The only tryptophan at this binding site sits on a β-strand of the target, a PPC domain-containing protein from Halobacteria, with charged and aromatic side chains on all sides. The binder is an antibody Fv. All structures and outcomes here are computed, not measured: each effect on binding was inferred from how a structure prediction model scored the interface. Residues are numbered sequentially along each chain as shown.

Target sequence: MEYREVNTTRKLLVRLRDGEELRAGIERAVDDAGADAGWFVGFGGLRNATLWFYDQEERRYDDRTFDEPLELTLCIGNVASVDGNTFAHTHVTVSDMRGNSVGGHLESAEAFVGEIYVELFEDAVERRSEATPVLETESWRSAAIDADPTAHEATGLTLNHTGSGDD

Starting binder, heavy and light variable domains: VH: QVQLQESGPGLVKPSETLSLTCAVSGYSISDDDFWGWIRQPPGKGLEWIGSIHGGEFTNYNPSLKSRVTISVDTSKNQFSLKLSSVTAADTAVYYCAGGGGDLRPLFNWGQGTLVTVSS VL: QSVLTQPPSVSAAPGQKVTISCSGSSSNIGTFFVSWYQQLPGTAPKLLIYDNRKRRSGIPDRFSGSKSGTSATLGITGLQTGDEADYYCGTPARGGIIVFGGGTKLEIK

Predicted starting complex, target first:
Amino acid sequence: MEYREVNTTRKLLVRLRDGEELRAGIERAVDDAGADAGWFVGFGGLRNATLWFYDQEERRYDDRTFDEPLELTLCIGNVASVDGNTFAHTHVTVSDMRGNSVGGHLESAEAFVGEIYVELFEDAVERRSEATPVLETESWRSAAIDADPTAHEATGLTLNHTGSGDD
Amino acid sequence: QVQLQESGPGLVKPSETLSLTCAVSGYSISDDDFWGWIRQPPGKGLEWIGSIHGGEFTNYNPSLKSRVTISVDTSKNQFSLKLSSVTAADTAVYYCAGGGGDLRPLFNWGQGTLVTVSS
Amino acid sequence: QSVLTQPPSVSAAPGQKVTISCSGSSSNIGTFFVSWYQQLPGTAPKLLIYDNRKRRSGIPDRFSGSKSGTSATLGITGLQTGDEADYYCGTPARGGIIVFGGGTKLEIK
């Protein structure tokens, strides 16, 4: 298990408009705010969605497209830097008109309307894009090794007094 | 820096199995990674062969009709391609690609290896 | 025939601008995010653009990508002789697969 302390002082309430792509809209809002990391939760309505699933019987990673109006009952994820760009890693639960629900990793969705609450992190969070273990490892602390009570009590910043993003 | 390097025989006889390995350096293969194989016949375009995600979930180009097997060996930090029952039409430069973690775009590519199918 | 349609070639002079189109359908470009790859002569492809418009680290801002409906476009401004290459669009498609365009040869004259 590994963890990293984050600090948030800025928050966004984001309204996605009809025709906006869900991930891109969240990414744009974070970019416009001059941030590159955050956590979000929201809801809304979609015109379509494409989700990812493991198909354990067929031993495939599968995509499924729902080309129909959907209730977005949960949109949750984080924004991090990937290869120098913001990326909204997003999971959703969507429901049809009969109330049947399905959830998964979001590939894409066209919003009808969306309301997303975003907590912006003060420090950058790098998500692996070049598959470099050094950067990913340095962004996270082991609970047994890197848990510094002084850092936890003082600031909640990432590494053992490493000159956090408070600047 | 993540680097990918293809290896395997450059010459394969018709009806035999083409077998290639991609060695990954600068990155430890994990269960959430996408890795793929792409080929390019001489003077032609790119053709996706297949991908593996989560070390065991494979998707293949339907045109290759289950002649393809892709697998990962985490102990060797490698992944591999087997293409059975090859013909002259399988002559191509073979690329391995991936290394974007759980992201589907092909961030890093090997240099490619020419495999010729000839008697 | 490629699932995604690109012009076979385009040409322009140094310093000019070109666009390269990629046409698909609702089962690919209309649903999934588009990537663009550059293949210099005798080399492996290199990712330029992903997620429709995001530039790969180290790619200059004279390269741009966009998507509208079932079509995608790669734009290159301030053309240099080193940009002479084959350019491929690629995207996931329904059925858990990846498809590519046929490639566009950019000639710099």

The tryptophan is Trp52. In the starting model, heavy-chain Arg104 packed on it and paired with target Glu107. Heavy-chain Phe57 lay across target Tyr54, Gln56, Arg59 and Arg60. The light chain faced a charged patch, with its Asp51 paired to target Arg23, Lys54 to Glu27, and Arg56 to Asp83. Nearby, target Val82 and Phe87 offered a smaller nonpolar surface. The starting binder was the first running best.

## Candidate 1

Light-chain F32R + R94Y was examined first, and the predicted call was a large reduction in binding. In the running best, light-chain Phe32 packed on target Thr50, Asp63 and Glu107, while Arg94 packed on Thr65 and formed a salt bridge with Asp67. The model could not place either new side chain with confidence. Trading a nonpolar ring for a charged chain at position 32 may have cost packing, even with two acids nearby, but the pair was not separated. The starting binder was kept.

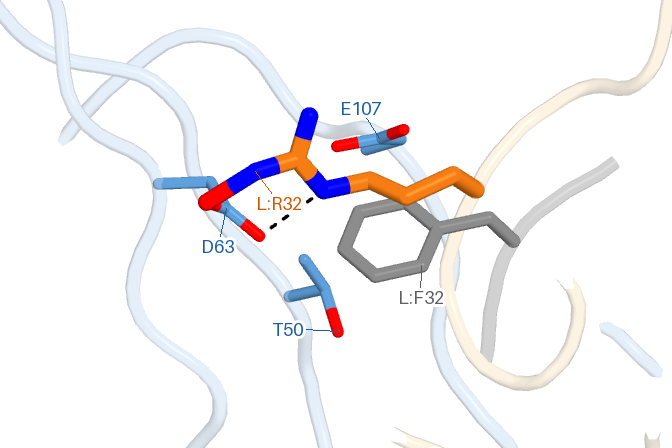
Light-chain F32R, with the old side chain in gray, the new one in orange and target residues Thr50, Asp63 and Glu107 in blue. In every panel, a dashed line is a polar contact in that particular model; the text goes by what most predictions agree on, which may be fewer bonds.

## Candidate 2

Heavy-chain G100L in the binder was expected to raise affinity for the target, and it became the running best. Gly100, in CDR-H3, had made no steady contact. Leu100 lightly touched target Val82, Asp83 and Val134. The pose also shifted: heavy-chain Asn59 gained a hydrogen bond to Asp62, and heavy-chain Phe34 lost its packing on Tyr61. A nonpolar side chain beside two valines is a plausible source of the gain, though contacts this light explain only part of it.

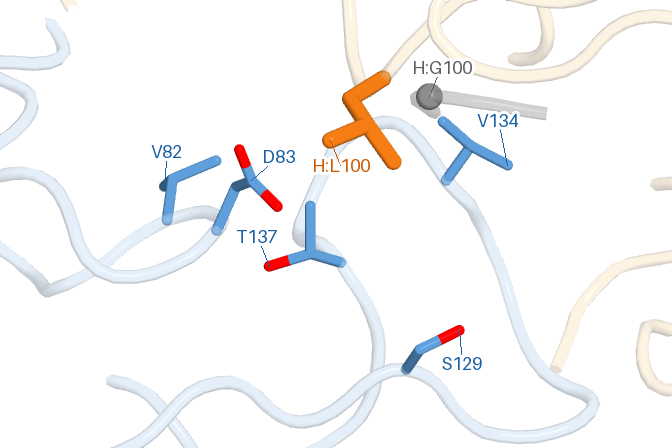
Heavy-chain G100L near target residues Val82, Asp83, Ser129, Val134 and Thr137.

## Candidate 3

The heavy-chain F57W + T58Y substitution was predicted to leave affinity for the target about the same, so the running best stood. Phe57 had packed on target Tyr54, Asp55, Gln56, Arg59 and Arg60, and Trp57 kept all of these except Asp55. Position 58 held its backbone-to-backbone hydrogen bond with Arg59. That bond does not depend on the side chain, and one large aromatic ring replaced another at position 57, which probably accounts for the small effect.

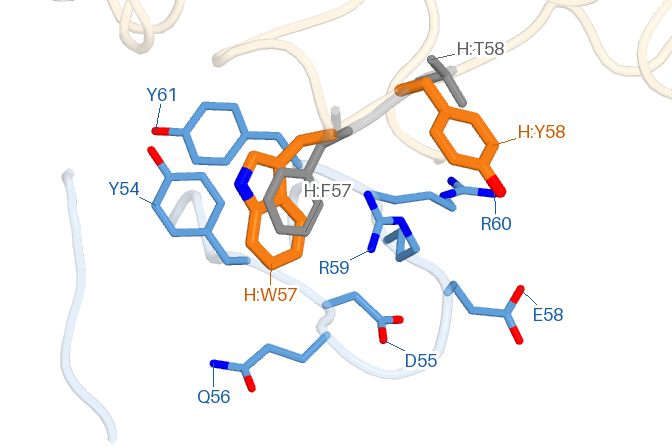
Heavy-chain F57W + T58Y near target residues Tyr54, Asp55, Gln56, Glu58, Arg59, Arg60 and Tyr61.

## Candidate 4

Next came heavy-chain F107L + light-chain F32W, and the predicted call was a large loss of binding. Heavy-chain Phe107 had packed on target Asp83, and light-chain Phe32 on Thr50, Trp52, Asp63 and Glu107. Neither replacement could be placed with confidence. Tryptophan is bulkier than phenylalanine and may not have fitted among those four residues, but the leucine could equally have been at fault. The running best was unchanged.

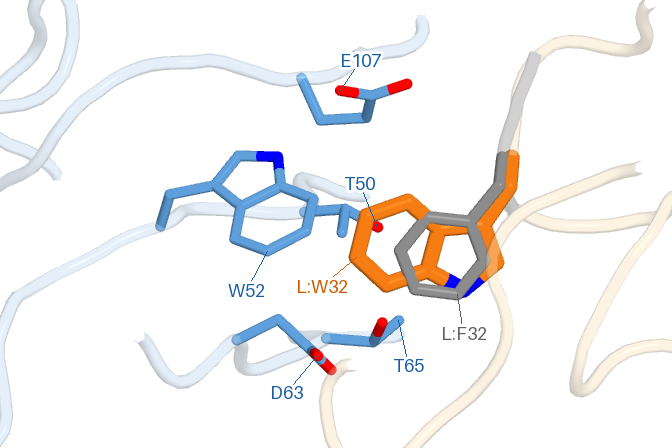
Light-chain F32W near target residues Thr50, Trp52, Asp63, Thr65 and Glu107.

## Candidate 5

Heavy-chain F57W + L100V with light-chain G96T was expected to lower affinity for the target, and it was set aside. Trp57 again kept most of the packing of Phe57. Val100 lost the light touches on target Val82, Asp83 and Val134 and only brushed Leu135. Light-chain Thr96 kept the backbone hydrogen bond to Asp63, added side-chain hydrogen bonds to Asp62 and Asp63, and packed on Trp52 and Asp62. The shorter valine may have cost something, but the contacts as a whole do not explain the decline.

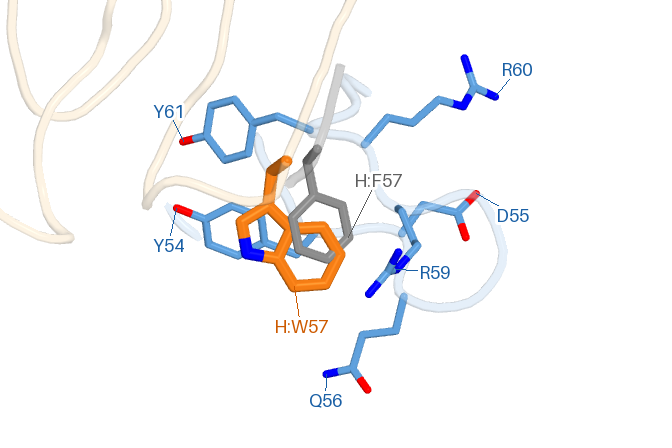
Heavy-chain F57W near target residues Tyr54, Asp55, Gln56, Arg59, Arg60 and Tyr61.

## Candidate 6

The heavy-chain G54N + light-chain G95K substitution was predicted to compromise affinity severely, and the running best stayed in place. Heavy-chain Asn54 packed on target Tyr54, which Gly54 had only grazed. Light-chain Lys95 kept the backbone hydrogen bond to Asp63. Elsewhere, heavy-chain Asn59 lost its hydrogen bond to Asp62, and light-chain Arg94 its salt bridge with Asp67. Both substitutions put bulk where glycine had none, which may have forced the shift in pose. The local contacts alone do not account for so large a drop.

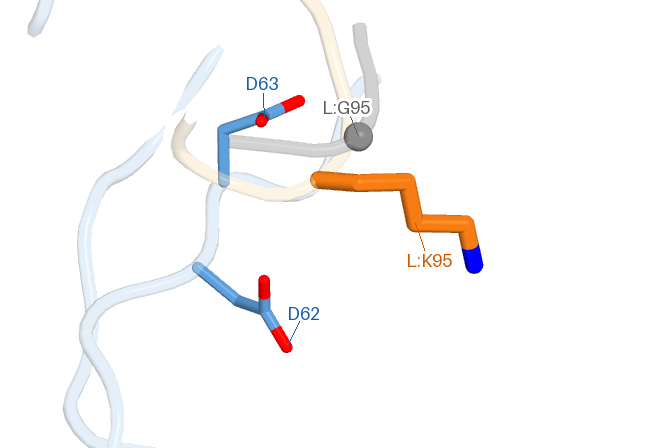
Light-chain G95K near target residues Asp62 and Asp63.

## Candidate 7

With heavy-chain S30G + L103M, the predicted call was improved binding, and this candidate became the running best. Ser30 had barely met target Pro133, and Gly30 made no steady contact. Leu103 had packed on Phe87, whereas Met103 packed on both Val82 and Phe87. Heavy-chain Arg104 regained its salt bridge with Glu107, while the Asn59 bond to Asp62 and the light-chain Arg94 bridge to Asp67 were lost. Methionine's long nonpolar chain suits a nonpolar pair, so it may have contributed, although the two substitutions were never tested apart.

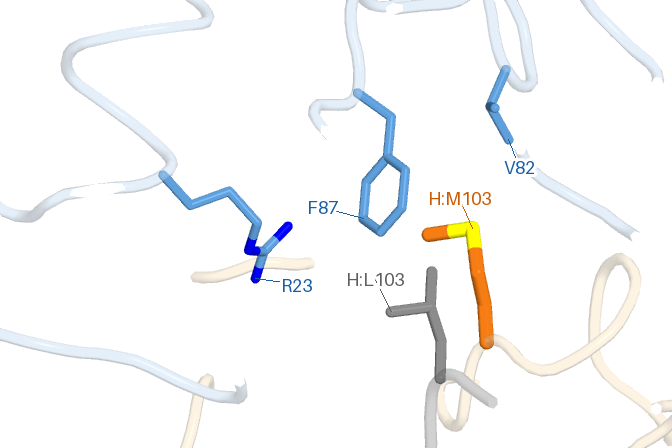
Heavy-chain L103M near target residues Arg23, Val82 and Phe87.

## Candidate 8

Heavy-chain G101D with light-chain Y50P + G96R was expected to lower affinity by a wide margin, and it was not carried forward. Light-chain Tyr50 had hydrogen-bonded to target Asn85 and to the backbone of Val82. Gly96 had made backbone hydrogen bonds to Asp62 and Asp63, and heavy-chain Gly101 had no steady contact. None of the three new side chains was placed with confidence. Proline has no hydroxyl with which to replace tyrosine's hydrogen bonds, a likely part of the loss.

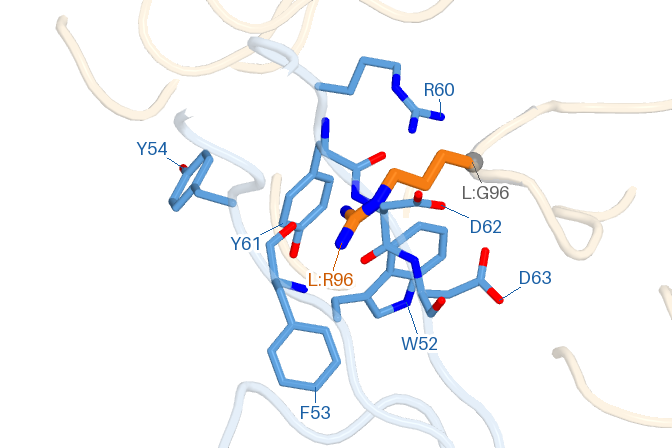
Light-chain G96R, laid onto the earlier design's pose, near target residues Trp52, Phe53, Tyr54, Arg60, Tyr61, Asp62 and Asp63.

## Candidate 9

The heavy-chain D32N + light-chain T31R + K54S substitution was predicted to weaken affinity greatly, and the running best held. Light-chain Lys54 had formed a salt bridge with target Glu27, packed on Asn85 and hydrogen-bonded to the backbone of Thr86. Thr31 had packed on Thr50, with a backbone hydrogen bond to Ser108. Heavy-chain Asp32 had only grazed Tyr54 and Asp146. The model gave no reliable position for any replacement. Serine carries no charge to pair with Glu27, which may explain part of the result.

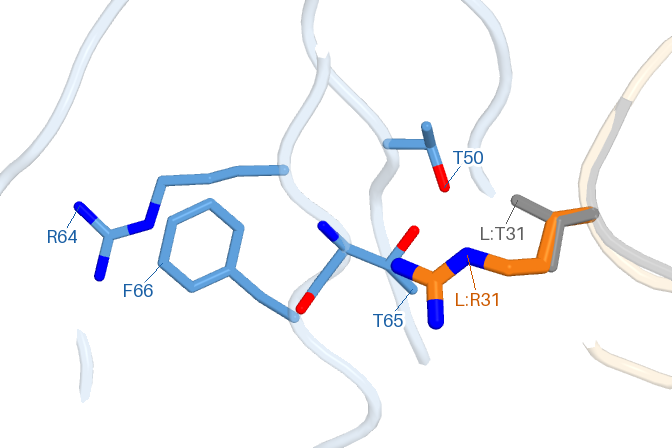
Light-chain T31R, laid onto the earlier design's pose, near target residues Thr50, Arg64, Thr65 and Phe66.

## Candidate 10

Light-chain F33Y was looked at alone, and the predicted call was essentially no change in binding. Phe33 had packed on target Glu21 and Arg23. Tyr33 kept that packing and added a hydrogen bond to Glu21. The polar hydroxyl suits a charged neighbor, but the extra bond evidently did not shift the prediction. The running best therefore retained Phe33.

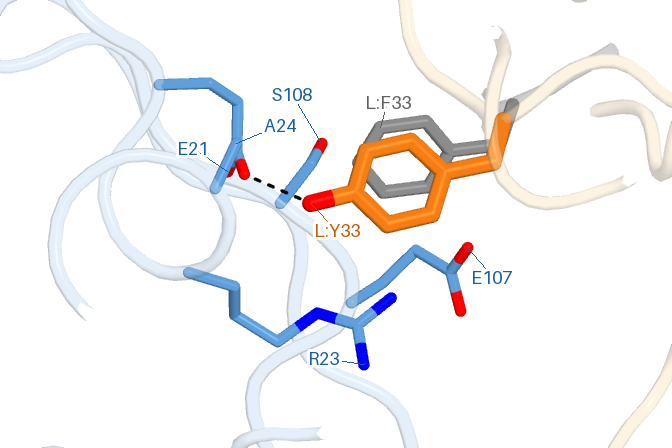
Light-chain F33Y near target residues Glu21, Arg23, Ala24, Glu107 and Ser108.

## Candidate 11

Heavy-chain G54Y + L100G + M103N in the binder was expected to lower affinity sharply, and it was dropped. Tyr54 barely reached target Tyr61, and Gly100 only brushed Ala131 and Thr132. Asn103 gained a hydrogen bond to Arg23 but gave up methionine's packing on Val82 and Phe87. Heavy-chain Arg104 also exchanged its salt bridge with Glu107 for packing on Tyr61. Putting a polar side chain against a nonpolar patch probably hurt, though three substitutions changed together.

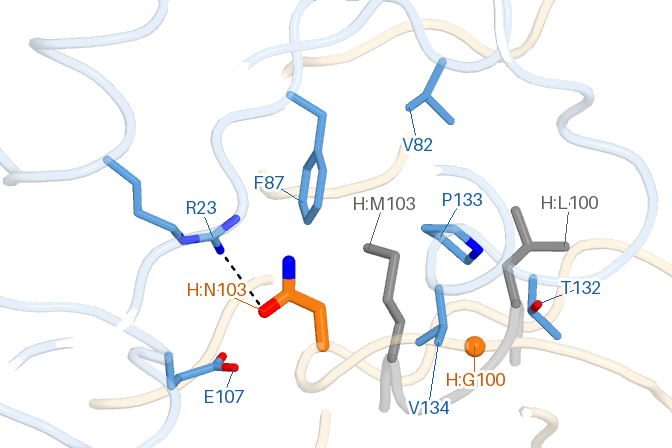
Heavy-chain L100G + M103N near target residues Arg23, Val82, Phe87, Glu107, Thr132, Pro133 and Val134.

## Candidate 12

The light-chain T31S + F33Y + D51E substitution was predicted to boost affinity for the target, and it became the running best. Ser31 made backbone hydrogen bonds to target Thr50 and Ser108. Tyr33 hydrogen-bonded to Glu21, packed on Glu21, Arg23 and Ser108, and made a backbone hydrogen bond to Glu107. Glu51 kept the salt bridge with Arg23 and also packed on Phe87, despite lying near Glu27. Since F33Y alone had changed little, the gain probably needed T31S, D51E or the combination. Glutamate's extra length, with the same charge, may have helped.

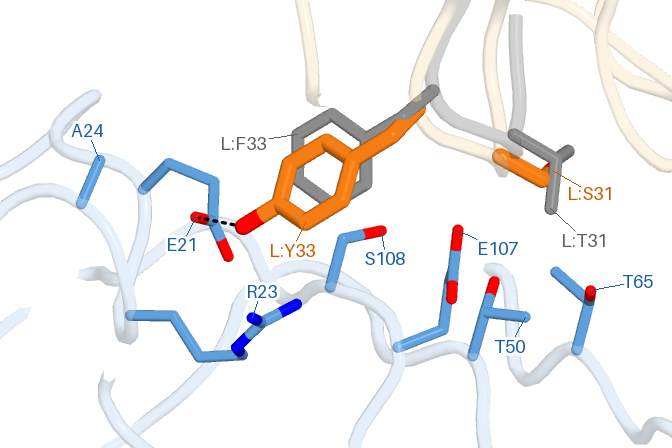
Light-chain T31S + F33Y near target residues Glu21, Arg23, Ala24, Thr50, Thr65, Glu107 and Ser108.

## Candidate 13

For heavy-chain D31S + D102L, the predicted call was almost no effect on binding, and the running best was retained. Asp31 had no steady contact, and Ser31 only touched target Tyr54. Asp102 had grazed His89, His105 and Arg127, while Leu102 packed on His89. Light-chain Arg94 regained its salt bridge with Asp67, but light-chain Gly95 lost a backbone hydrogen bond to Arg60. Both positions had contributed little beforehand, which fits the flat result.

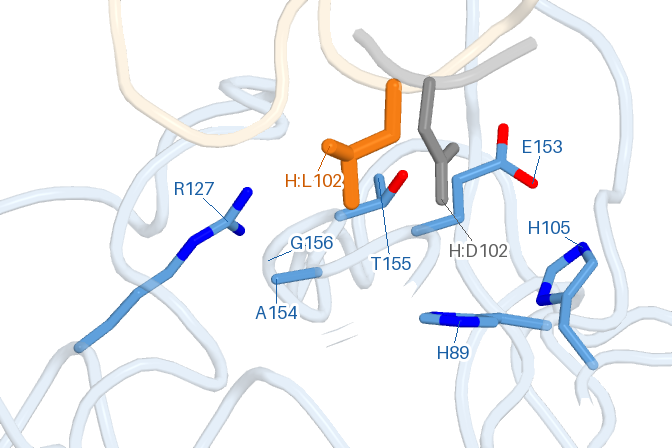
Heavy-chain D102L near target residues His89, His105, Arg127, Glu153, Ala154, Thr155 and Gly156.

## Candidate 14

Heavy-chain S28D + F57W with light-chain Y33F was expected to lower affinity by a large amount, and it went no further. Trp57 kept the packing of Phe57 on target Tyr54, Gln56, Arg59 and Arg60. Light-chain Phe33 lost the hydrogen bonds to Glu21 and Glu107 but still packed on Glu21, Arg23 and Ser108. Heavy-chain Asp28 gained a backbone-to-backbone hydrogen bond with Ala131. Ser28 had sat close to Glu130, so the new negative charge may have been unwelcome there, but no single substitution can be blamed.

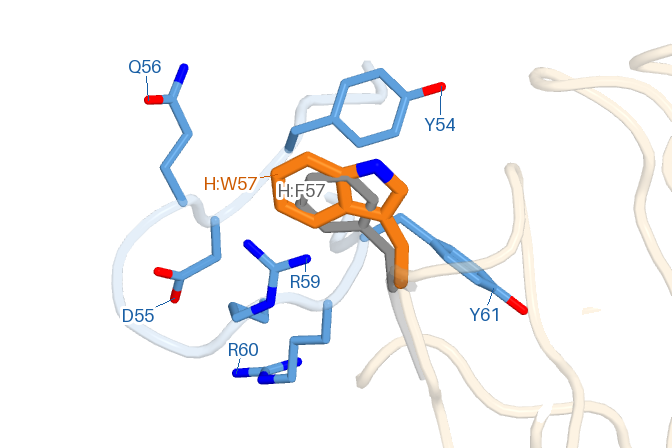
Heavy-chain F57W near target residues Tyr54, Asp55, Gln56, Arg59, Arg60 and Tyr61.

## Candidate 15

The heavy-chain F57L + light-chain Y33L + R56D substitution was predicted to compromise affinity heavily, leaving the running best as it was. It removed two aromatic rings, one packed on target Tyr54, Gln56, Arg59 and Arg60, the other on Glu21, Arg23 and Ser108. It also replaced light-chain Arg56, which had formed a salt bridge with Asp83. No new side chain was confidently placed. Aspartate at position 56 would set like charges near each other, a probable contributor.

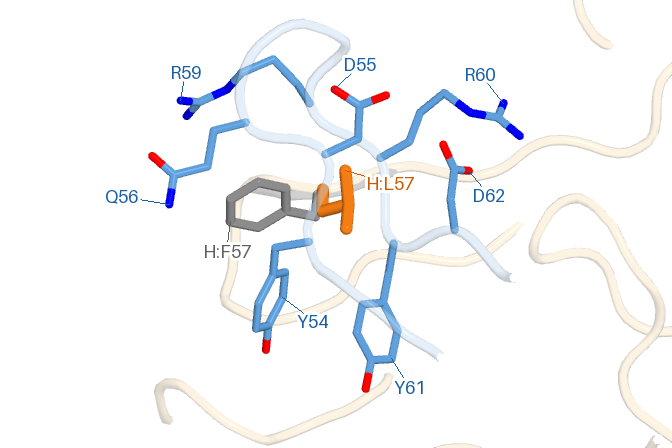
Heavy-chain F57L, laid onto the earlier design's pose, near target residues Tyr54, Asp55, Gln56, Arg59, Arg60, Tyr61 and Asp62.

## Candidate 16

Heavy-chain M103F with light-chain R53L + G95V was examined, and the predicted call was a large reduction in binding. Met103 had packed on target Val82 and Phe87, light-chain Arg53 had only skimmed Ala24 and Glu27, and Gly95 had made backbone hydrogen bonds to Arg60 and Asp63. All three replacements lacked a confident position. Added bulk at Gly95 may have disturbed that close backbone contact, though the phenylalanine could also have contributed. The running best was not replaced.

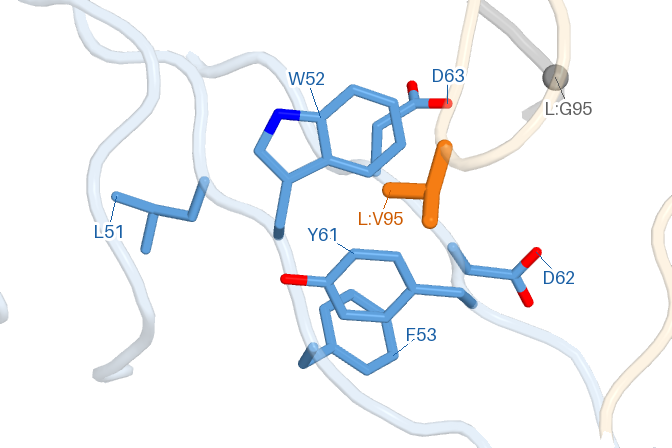
Light-chain G95V, laid onto the earlier design's pose, near target residues Leu51, Trp52, Phe53, Tyr61, Asp62 and Asp63.

## Overall best

Candidate 12 was the best overall and was predicted to bind far better than the starting binder. It carried heavy-chain S30G + G100L + L103M and light-chain T31S + F33Y + D51E.

Best binder, heavy and light variable domains: VH: QVQLQESGPGLVKPSETLSLTCAVSGYSIGDDDFWGWIRQPPGKGLEWIGSIHGGEFTNYNPSLKSRVTISVDTSKNQFSLKLSSVTAADTAVYYCAGGLGDMRPLFNWGQGTLVTVSS VL: QSVLTQPPSVSAAPGQKVTISCSGSSSNIGSFYVSWYQQLPGTAPKLLIYENRKRRSGIPDRFSGSKSGTSATLGITGLQTGDEADYYCGTPARGGIIVFGGGTKLEIK

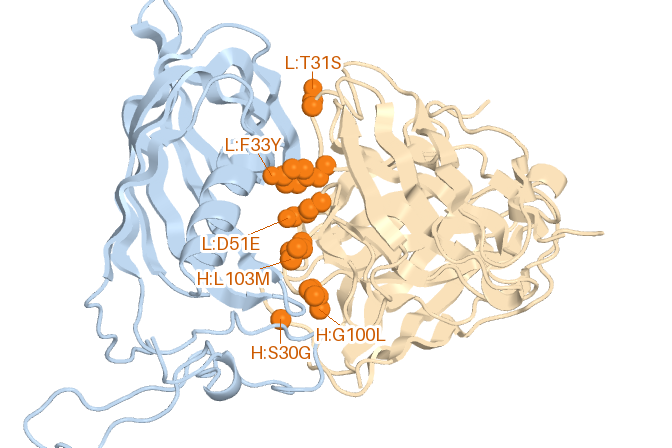
The whole complex, with the target in pale blue, the binder in pale orange and the side chains that differ from the start as orange spheres.

## What this target wants from a binder

The predictions favor a light chain that matches the target's charges: an acid at position 51 for Arg23, lysine at 54 for Glu27 and arginine at 56 for Asp83. Tyr50 adds hydrogen bonds beside them. Position 33 accepted phenylalanine or tyrosine, while Phe32 is best left alone, since arginine and tryptophan there both appeared in failed pairs.

On the heavy chain, an aromatic ring at position 57 suits Tyr54, Gln56, Arg59 and Arg60, with phenylalanine the safer choice. Methionine at 103 suits Val82 and Phe87, and leucine at 100 was favored over glycine.

The predictions advise against side chains at light-chain Gly95 and Gly96 or heavy-chain Gly54, and against new negative charge facing Asp83 or, less certainly, Glu130. Most of these warnings come from substitutions made together, so they are cautions, not rules.